Mutations of a minibinder against an Alteromonadaceae exonuclease domain-containing protein

The starting design was a 67-residue helical minibinder that laid its second and third helices against an exonuclease domain-containing protein from Alteromonadaceae. All structures and binding outcomes described here were computed rather than measured.

Target sequence, possibly one domain of the protein: MRNTYPPSIIDVEASGFGAKSYPIEIGVVRHDGAKWCKLIRPFDHWMHWDEEAEALHGITREMLNNHGLSPIRVCHELNHFLSNTQVYSDGWVVDNPWLIKLYAASGVEMSFTCRALDYVLNETQMEYWHQVKSDIEDHTKDSRHRASTDALIIQKTFVKTKQIA

Starting binder: MSEEEREELEELLEEFEELASEGRVSHKIQMLAKIARRKMHKDDIDPDLAVQIEAAVEWLRERARRR

This is the structural model for those sequences.
Amino acid sequence: MRNTYPPSIIDVEASGFGAKSYPIEIGVVRHDGAKWCKLIRPFDHWMHWDEEAEALHGITREMLNNHGLSPIRVCHELNHFLSNTQVYSDGWVVDNPWLIKLYAASGVEMSFTCRALDYVLNETQMEYWHQVKSDIEDHTKDSRHRASTDALIIQKTFVKTKQIA
Amino acid sequence: MSEEEREELEELLEEFEELASEGRVSHKIQMLAKIARRKMHKDDIDPDLAVQIEAAVEWLRERARRR
């Protein structure tokens, strides 16, 4: 009997890459289907900006200033949403350090753990992953690639590839 | 950055690009590889970006071994 929940998925968008980069949006789809997605107004000293990254994620500095929550509020809301659970990322090697940076700079203790998604994929899921994800992406319309939309696509890909096995 | 360090980073970046292509990685990891190549061309990779590239390559190596 199938009794597994899909993994909770987190996706992080950032100002770019490198030491000066910082998270600008976090999106989560929980195992129970609940969604959470927030833009982050950067600290005043977080000044890095990569125009190539902006072209891909579609988030402008103006959007962050107008609609972003303070980093401290983001950390507290996300802790509440994911309290004492595990969340999975398909880009863990960059997402996890960005989360750590956000929490450290905010002075908030992270109440959940972020793990690499590929540790919970079986070989069949890995084999079909990119094909299934690409199909789901083609049937998902989002004028801006919101982090929660990306997280939902990843979660749907997990479920669909699991059904192939 | 010394000439030796630059050559070592170039070899690392070549490996990164190969693993990212073969490994079917997330969009963000593909984007990291593209941005790293652009910055390498400009001789503009700082030490922390180099550390990030090293971490990504090691993660991809580990992933490849699990297959």

On binder helix 2, Lys28 reached target Asp11 and Asp95, while Met31, Leu32 and Ile35 gathered around target Phe17. Helix 3 ran from the Phe17 loop past target Val93 to Asp118. Each step mutated the template, the best binder so far, which stayed unchanged unless a variant ranked better.

Step 1 changed Leu32, which rested against target Phe17, to Lys. The variant ranked far worse and could not be placed reliably on the target. Burying a charge beside the aromatic ring was probably costly.

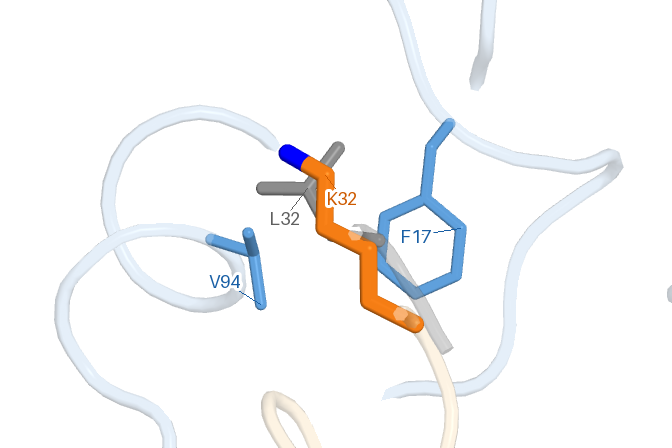
Leu32 to Lys near target Phe17 and Val94, with the old side chain gray, the new one orange and target residues blue. In every panel, a dashed line is a polar contact in that particular model; only those that persist from model to model count as bonds in the text.

Step 2 changed Gln52 to Thr on helix 3, where the glutamine touched target Phe17 and hydrogen-bonded to the Gly18 backbone. The mutation was predicted to be harmless. Threonine only grazed target Val94, suggesting that the lost contacts were dispensable.

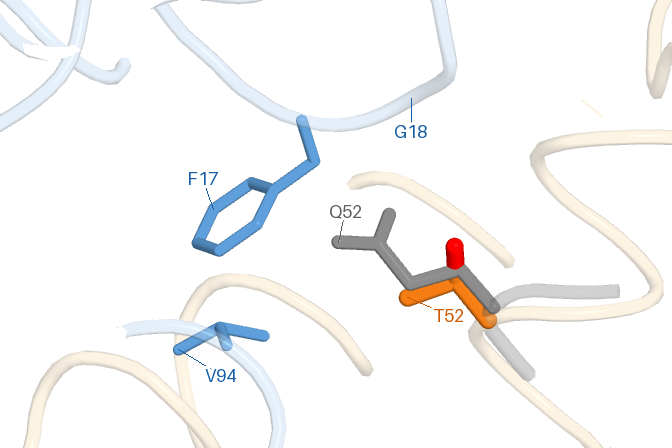
Gln52 to Thr, with target Phe17, Gly18 and Val94.

Step 3 changed Lys28 to Asn. The lysine formed salt bridges with target Asp11 and Asp95, hydrogen-bonded to the Val12 backbone and touched Val94. This design was predicted to bind far better and became the template. Asn28 kept the backbone bond, hydrogen-bonded to target Asp95 and met Trp98, while binder Ile35 gained contact with target Ala53. A short, neutral amide may have satisfied this site without the cost of stripping water from a charge.

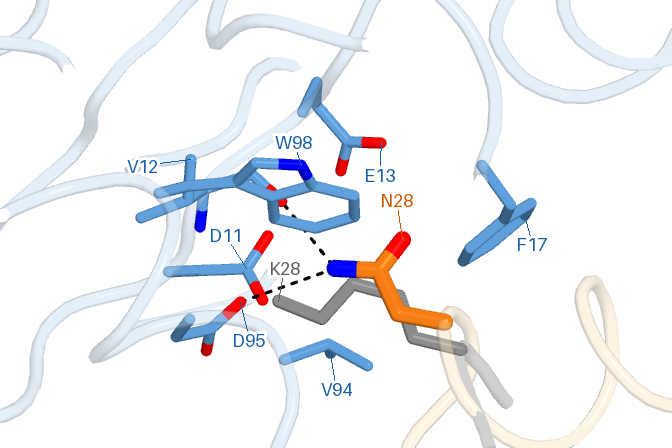
Lys28 to Asn, with target Asp11, Val12, Asp95 and Trp98.

Step 4 combined Trp59 to Val, Arg63 to Lys and Arg66 to Val on helix 3. The tryptophan lay against target Val93, and both arginines engaged Asp118. The ranking hardly moved. Val59 still touched target Val93, and a salt bridge from Lys63 to Asp118 may have replaced the one lost with Arg66.

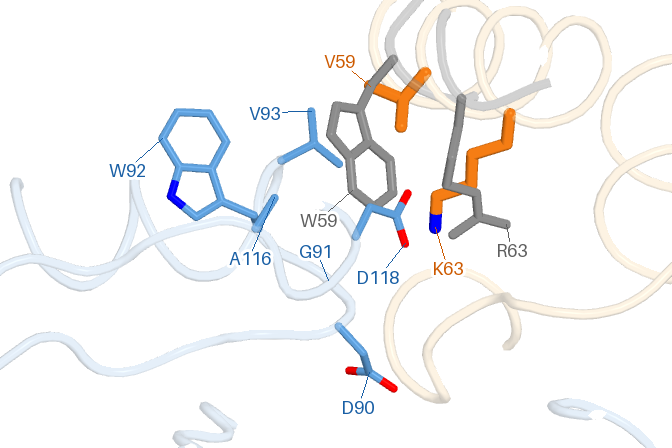
Trp59 to Val and Arg63 to Lys, with target Val93 and Asp118.

Step 5 changed His27 to Phe, Met31 to Tyr and Arg63 to Asn. On the target, the histidine contacted Glu13 and Asp150, the methionine Phe17, Ala53 and Leu56, and the arginine Asp118. Together the mutations were predicted to be very harmful. Phe27 lacked the hydrogen bond to Glu13, Tyr31 traded Ala53 for a bond to the Leu56 backbone, and Asn63 hydrogen-bonded to Asp118 while binder Arg66 lost its salt bridge. A nonpolar ring among acidic residues was one plausible cause, though no mutation was isolated.

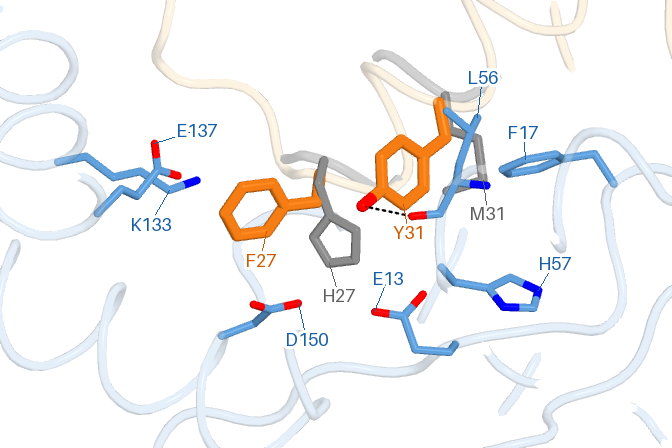
Met31 to Tyr and His27 to Phe, with target Glu13, Phe17, Leu56 and Asp150.

Step 6 changed Arg24, a loop residue lying against target Met126 and Trp129, to Phe. The design ranked about the same. The ring reached target Asp90, Leu117, Asp118, Leu121 and Trp129, but this wider contact brought no evident benefit.

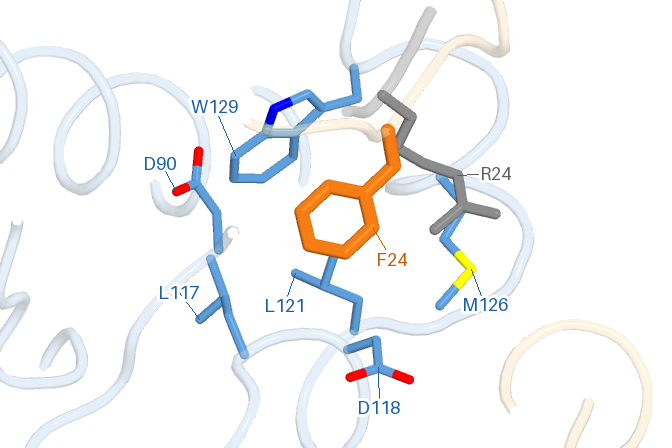
Arg24 to Phe, with target Leu117, Leu121, Met126 and Trp129.

Step 7 combined Ile35 to Leu, Lys39 to Asn and Ala56 to Ile. The isoleucine touched target Phe17, Glu52 and Ala53, while the lysine brushed Asp50 and the alanine Val93. Predicted binding was essentially unchanged. Leu35 added target Leu56, and Ile56 met Val93 and Val94, gains perhaps offset by contacts lost at binder Ile29, Arg38 and Gln52.

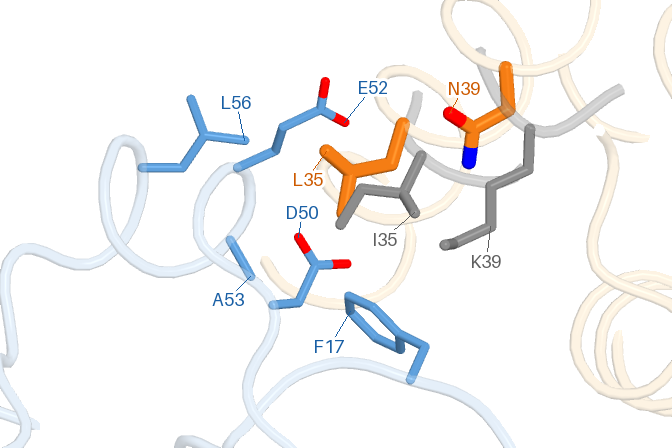
Ile35 to Leu and Lys39 to Asn, with target Phe17, Asp50, Glu52 and Leu56.

Step 8 changed Ser26 to Ala, Leu32 to Ala and Gln52 to Ser. The serine sat against target Asp90, and the other two against Phe17. This variant ranked far worse. All three replacements kept those partners, but binder Asn28 lost its bond to target Val12, and Met31 left Phe17. Shrinking Leu32 may have shifted helix 2, although the other mutations could have contributed.

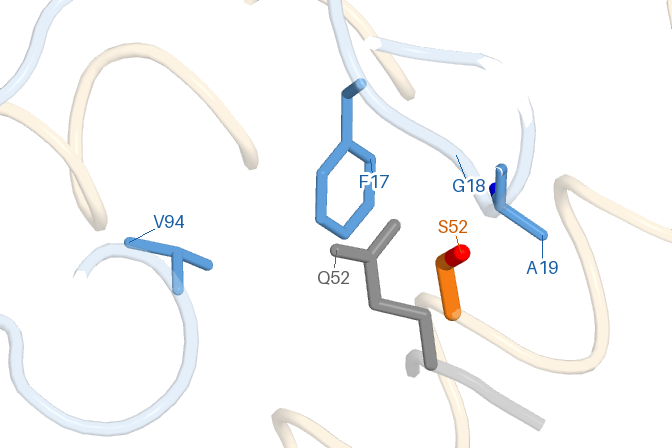
Gln52 to Ser, with target Phe17, Gly18 and Ala19.

Step 9 changed Arg24 to Gly, removing the side chain that met target Met126 and Trp129. The effect on ranking was negligible. Glycine merely skimmed target Trp129 and His130, so the arginine apparently contributed little.

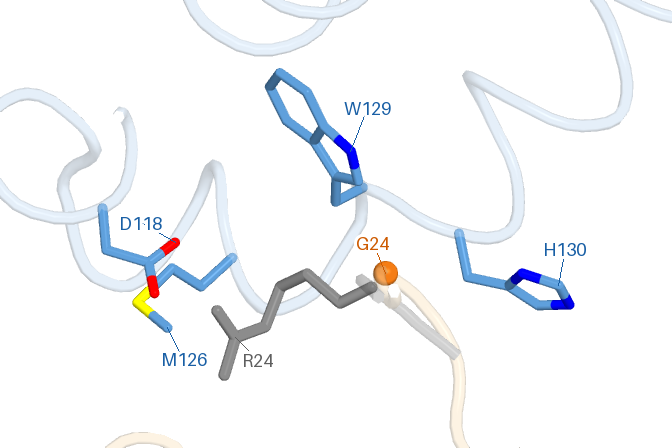
Arg24 to Gly, with target Met126, Trp129 and His130.

Step 10 combined Val25 to Ile, Asn28 to Tyr and Asp48 to Ala. On the target, the valine grazed Lys133, the asparagine bonded to Val12 and Asp95, and the aspartate touched Ala19. The result was predicted to bind far worse, and no dependable complex emerged. Tyrosine may have been too large for the Asn28 site, but it was not tested alone.

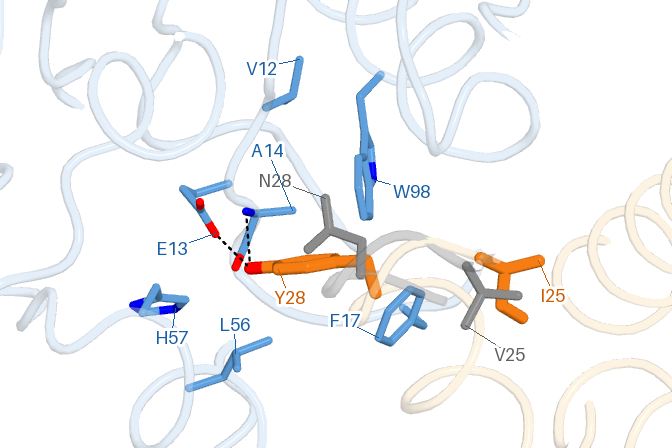
Asn28 to Tyr and Val25 to Ile, with target Val12, Phe17 and Trp98.

Step 11 changed Ile35, nestled among target Phe17, Glu52 and Ala53, to Trp. The design ranked far worse. Tryptophan lay against target Phe17 and Gly18, binder Leu49 and Gln52 lost Phe17, and Met31 lost Ala53. The bulky ring probably crowded its neighbors away from the target.

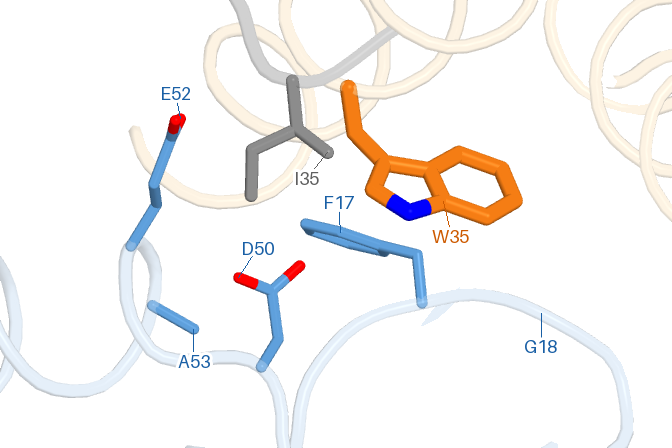
Ile35 to Trp, with target Phe17, Gly18, Glu52 and Ala53.

Step 12 changed Leu19 to Phe on helix 1, Lys42 to Arg on helix 2 and Ala55 to Arg on helix 3. The first two had no lasting target contact, and the alanine brushed target Val93. The combination ranked better and became the template. Arg42 formed a salt bridge with target Glu52, and binder Arg66 gained a hydrogen bond to target Tyr119. Phe19 stayed off the interface and Arg55 remained marginal, making the new charge pair a plausible but unproven explanation.

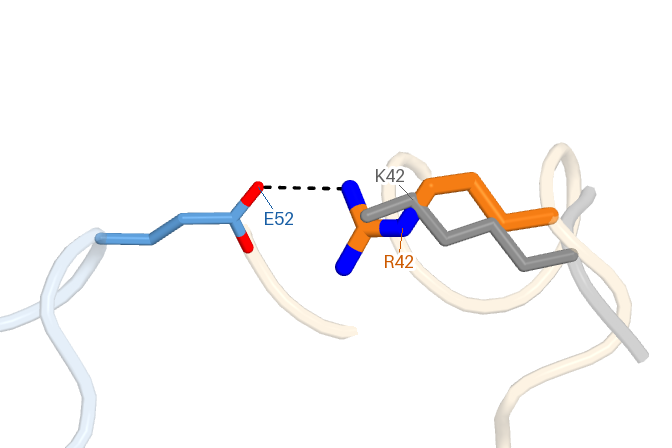
Lys42 to Arg, with target Glu52.

Step 13 combined Asn28 to Tyr, Leu32 to Val and Asp48 to Glu. The asparagine bonded to target Val12 and Asp95, while the others touched Phe17 and Ala19, respectively. The set was predicted to be very harmful, leaving the binder's position uncertain. Crowding at position 28 or reduced cover of Phe17 could have been responsible.

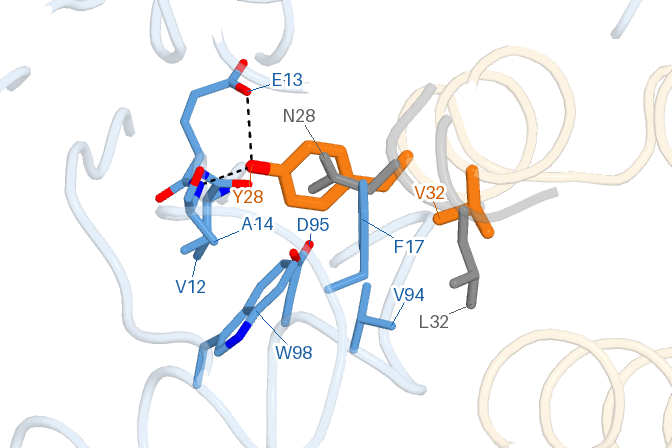
Asn28 to Tyr and Leu32 to Val, with target Val12, Phe17, Asp95 and Trp98.

Step 14 changed His27 to Arg on helix 2, where the histidine hydrogen-bonded to target Asp11 and Glu13 and touched Asp150. The variant ranked about level with the template. Arginine formed salt bridges with target Glu13 and Asp150 and bonded to the Leu56 backbone, suggesting that this acidic patch accepted either hydrogen-bond donor.

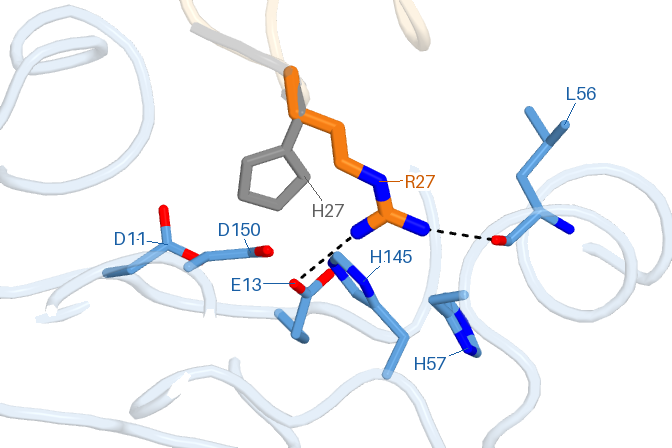
His27 to Arg, with target Asp11, Glu13, Leu56 and Asp150.

Step 15 changed binder Gln52, which contacted target Phe17 and the Gly18 backbone, to Glu. This was predicted to be harmless. The glutamate touched only Gly18, and binder Leu49 lost Phe17, again suggesting some tolerance at this edge of the cluster.

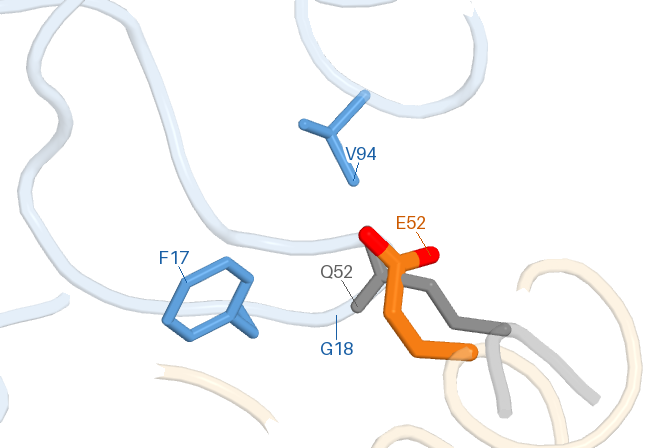
Gln52 to Glu, with target Phe17, Gly18 and Val94.

Step 16 changed Asn28 to Tyr, Leu49 to Ile and Arg67 to Asn. On the target, the asparagine engaged Val12, Asp95 and Trp98, the leucine Phe17, and the arginine Met126. The design ranked far worse and found no convincing placement. Every variant carrying Tyr28 had behaved this way despite differing companion mutations, which implicated its bulk.

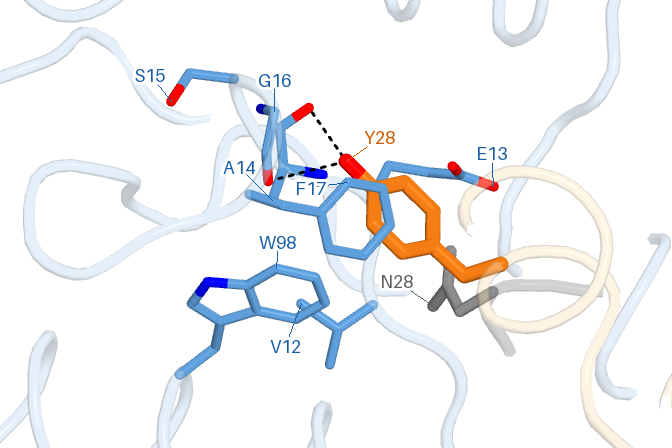
Asn28 to Tyr, with target Val12, Phe17 and Trp98.

Step 17 changed Lys34, a helix 2 residue without a regular target partner, to Gln. Predicted binding stayed much the same. Glutamine only brushed target Leu56, consistent with a peripheral position.

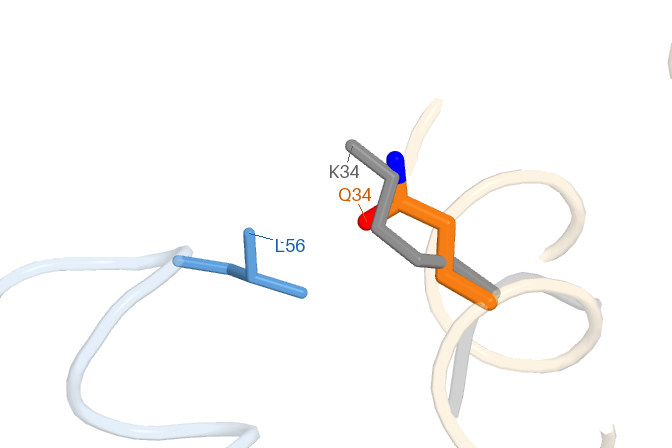
Lys34 to Gln, with target Leu56.

Step 18 changed Arg24 to Gly in the newer template, where the arginine only grazed target Met126 and Trp129. The ranking was little affected. Glycine skimmed target Trp129 and His130, and binder Gly23 lost an apparently expendable backbone bond to His130.

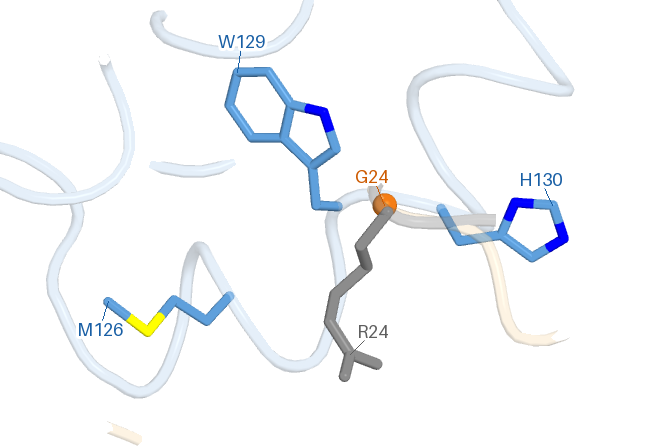
Arg24 to Gly, with target Met126, Trp129 and His130.

Step 19 changed Asp43, a loop residue with no persistent target contact, to Gly. The mutation was predicted to be harmless, probably because the position remained outside the interface.

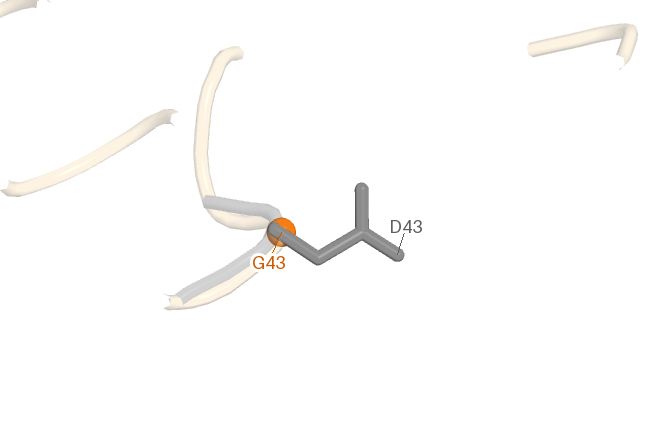
Asp43 to Gly, with no target residue near enough to draw.

The best design overall came from step 12 and carried Leu19 to Phe, Lys28 to Asn, Lys42 to Arg and Ala55 to Arg. It ranked far better than the start, and its interface was predicted with confidence.

Final binder: MSEEEREELEELLEEFEEFASEGRVSHNIQMLAKIARRKMHRDDIDPDLAVQIERAVEWLRERARRR

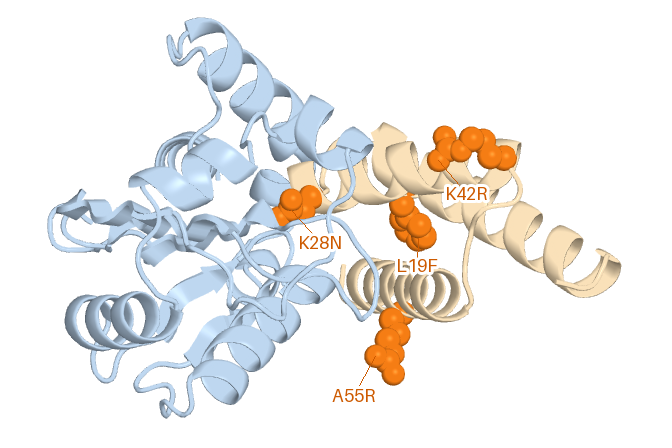
The final complex, with the target pale blue, the binder pale orange and side chains that differ from the start as orange spheres.

Against this target, the predictions favored a compact amide at binder position 28, hydrogen-bonded to target Val12 and Asp95. They also favored medium-sized hydrophobic side chains around target Phe17, supplied by Met31, Leu32, Leu49 and Ile or Leu at 35. His or Arg at binder position 27 suited target Glu13 and Asp150, and Arg42 facing target Glu52 belonged to a helpful combination. Binder positions 24, 34, 43 and 52 tolerated single substitutions, and the far end of helix 3 accepted some change. The predictions disfavored Lys at 32 and Trp at 35 and, on the less direct evidence of combined mutations, Tyr at 28, smaller residues at 32, and the set of Phe27, Tyr31 and Asn63.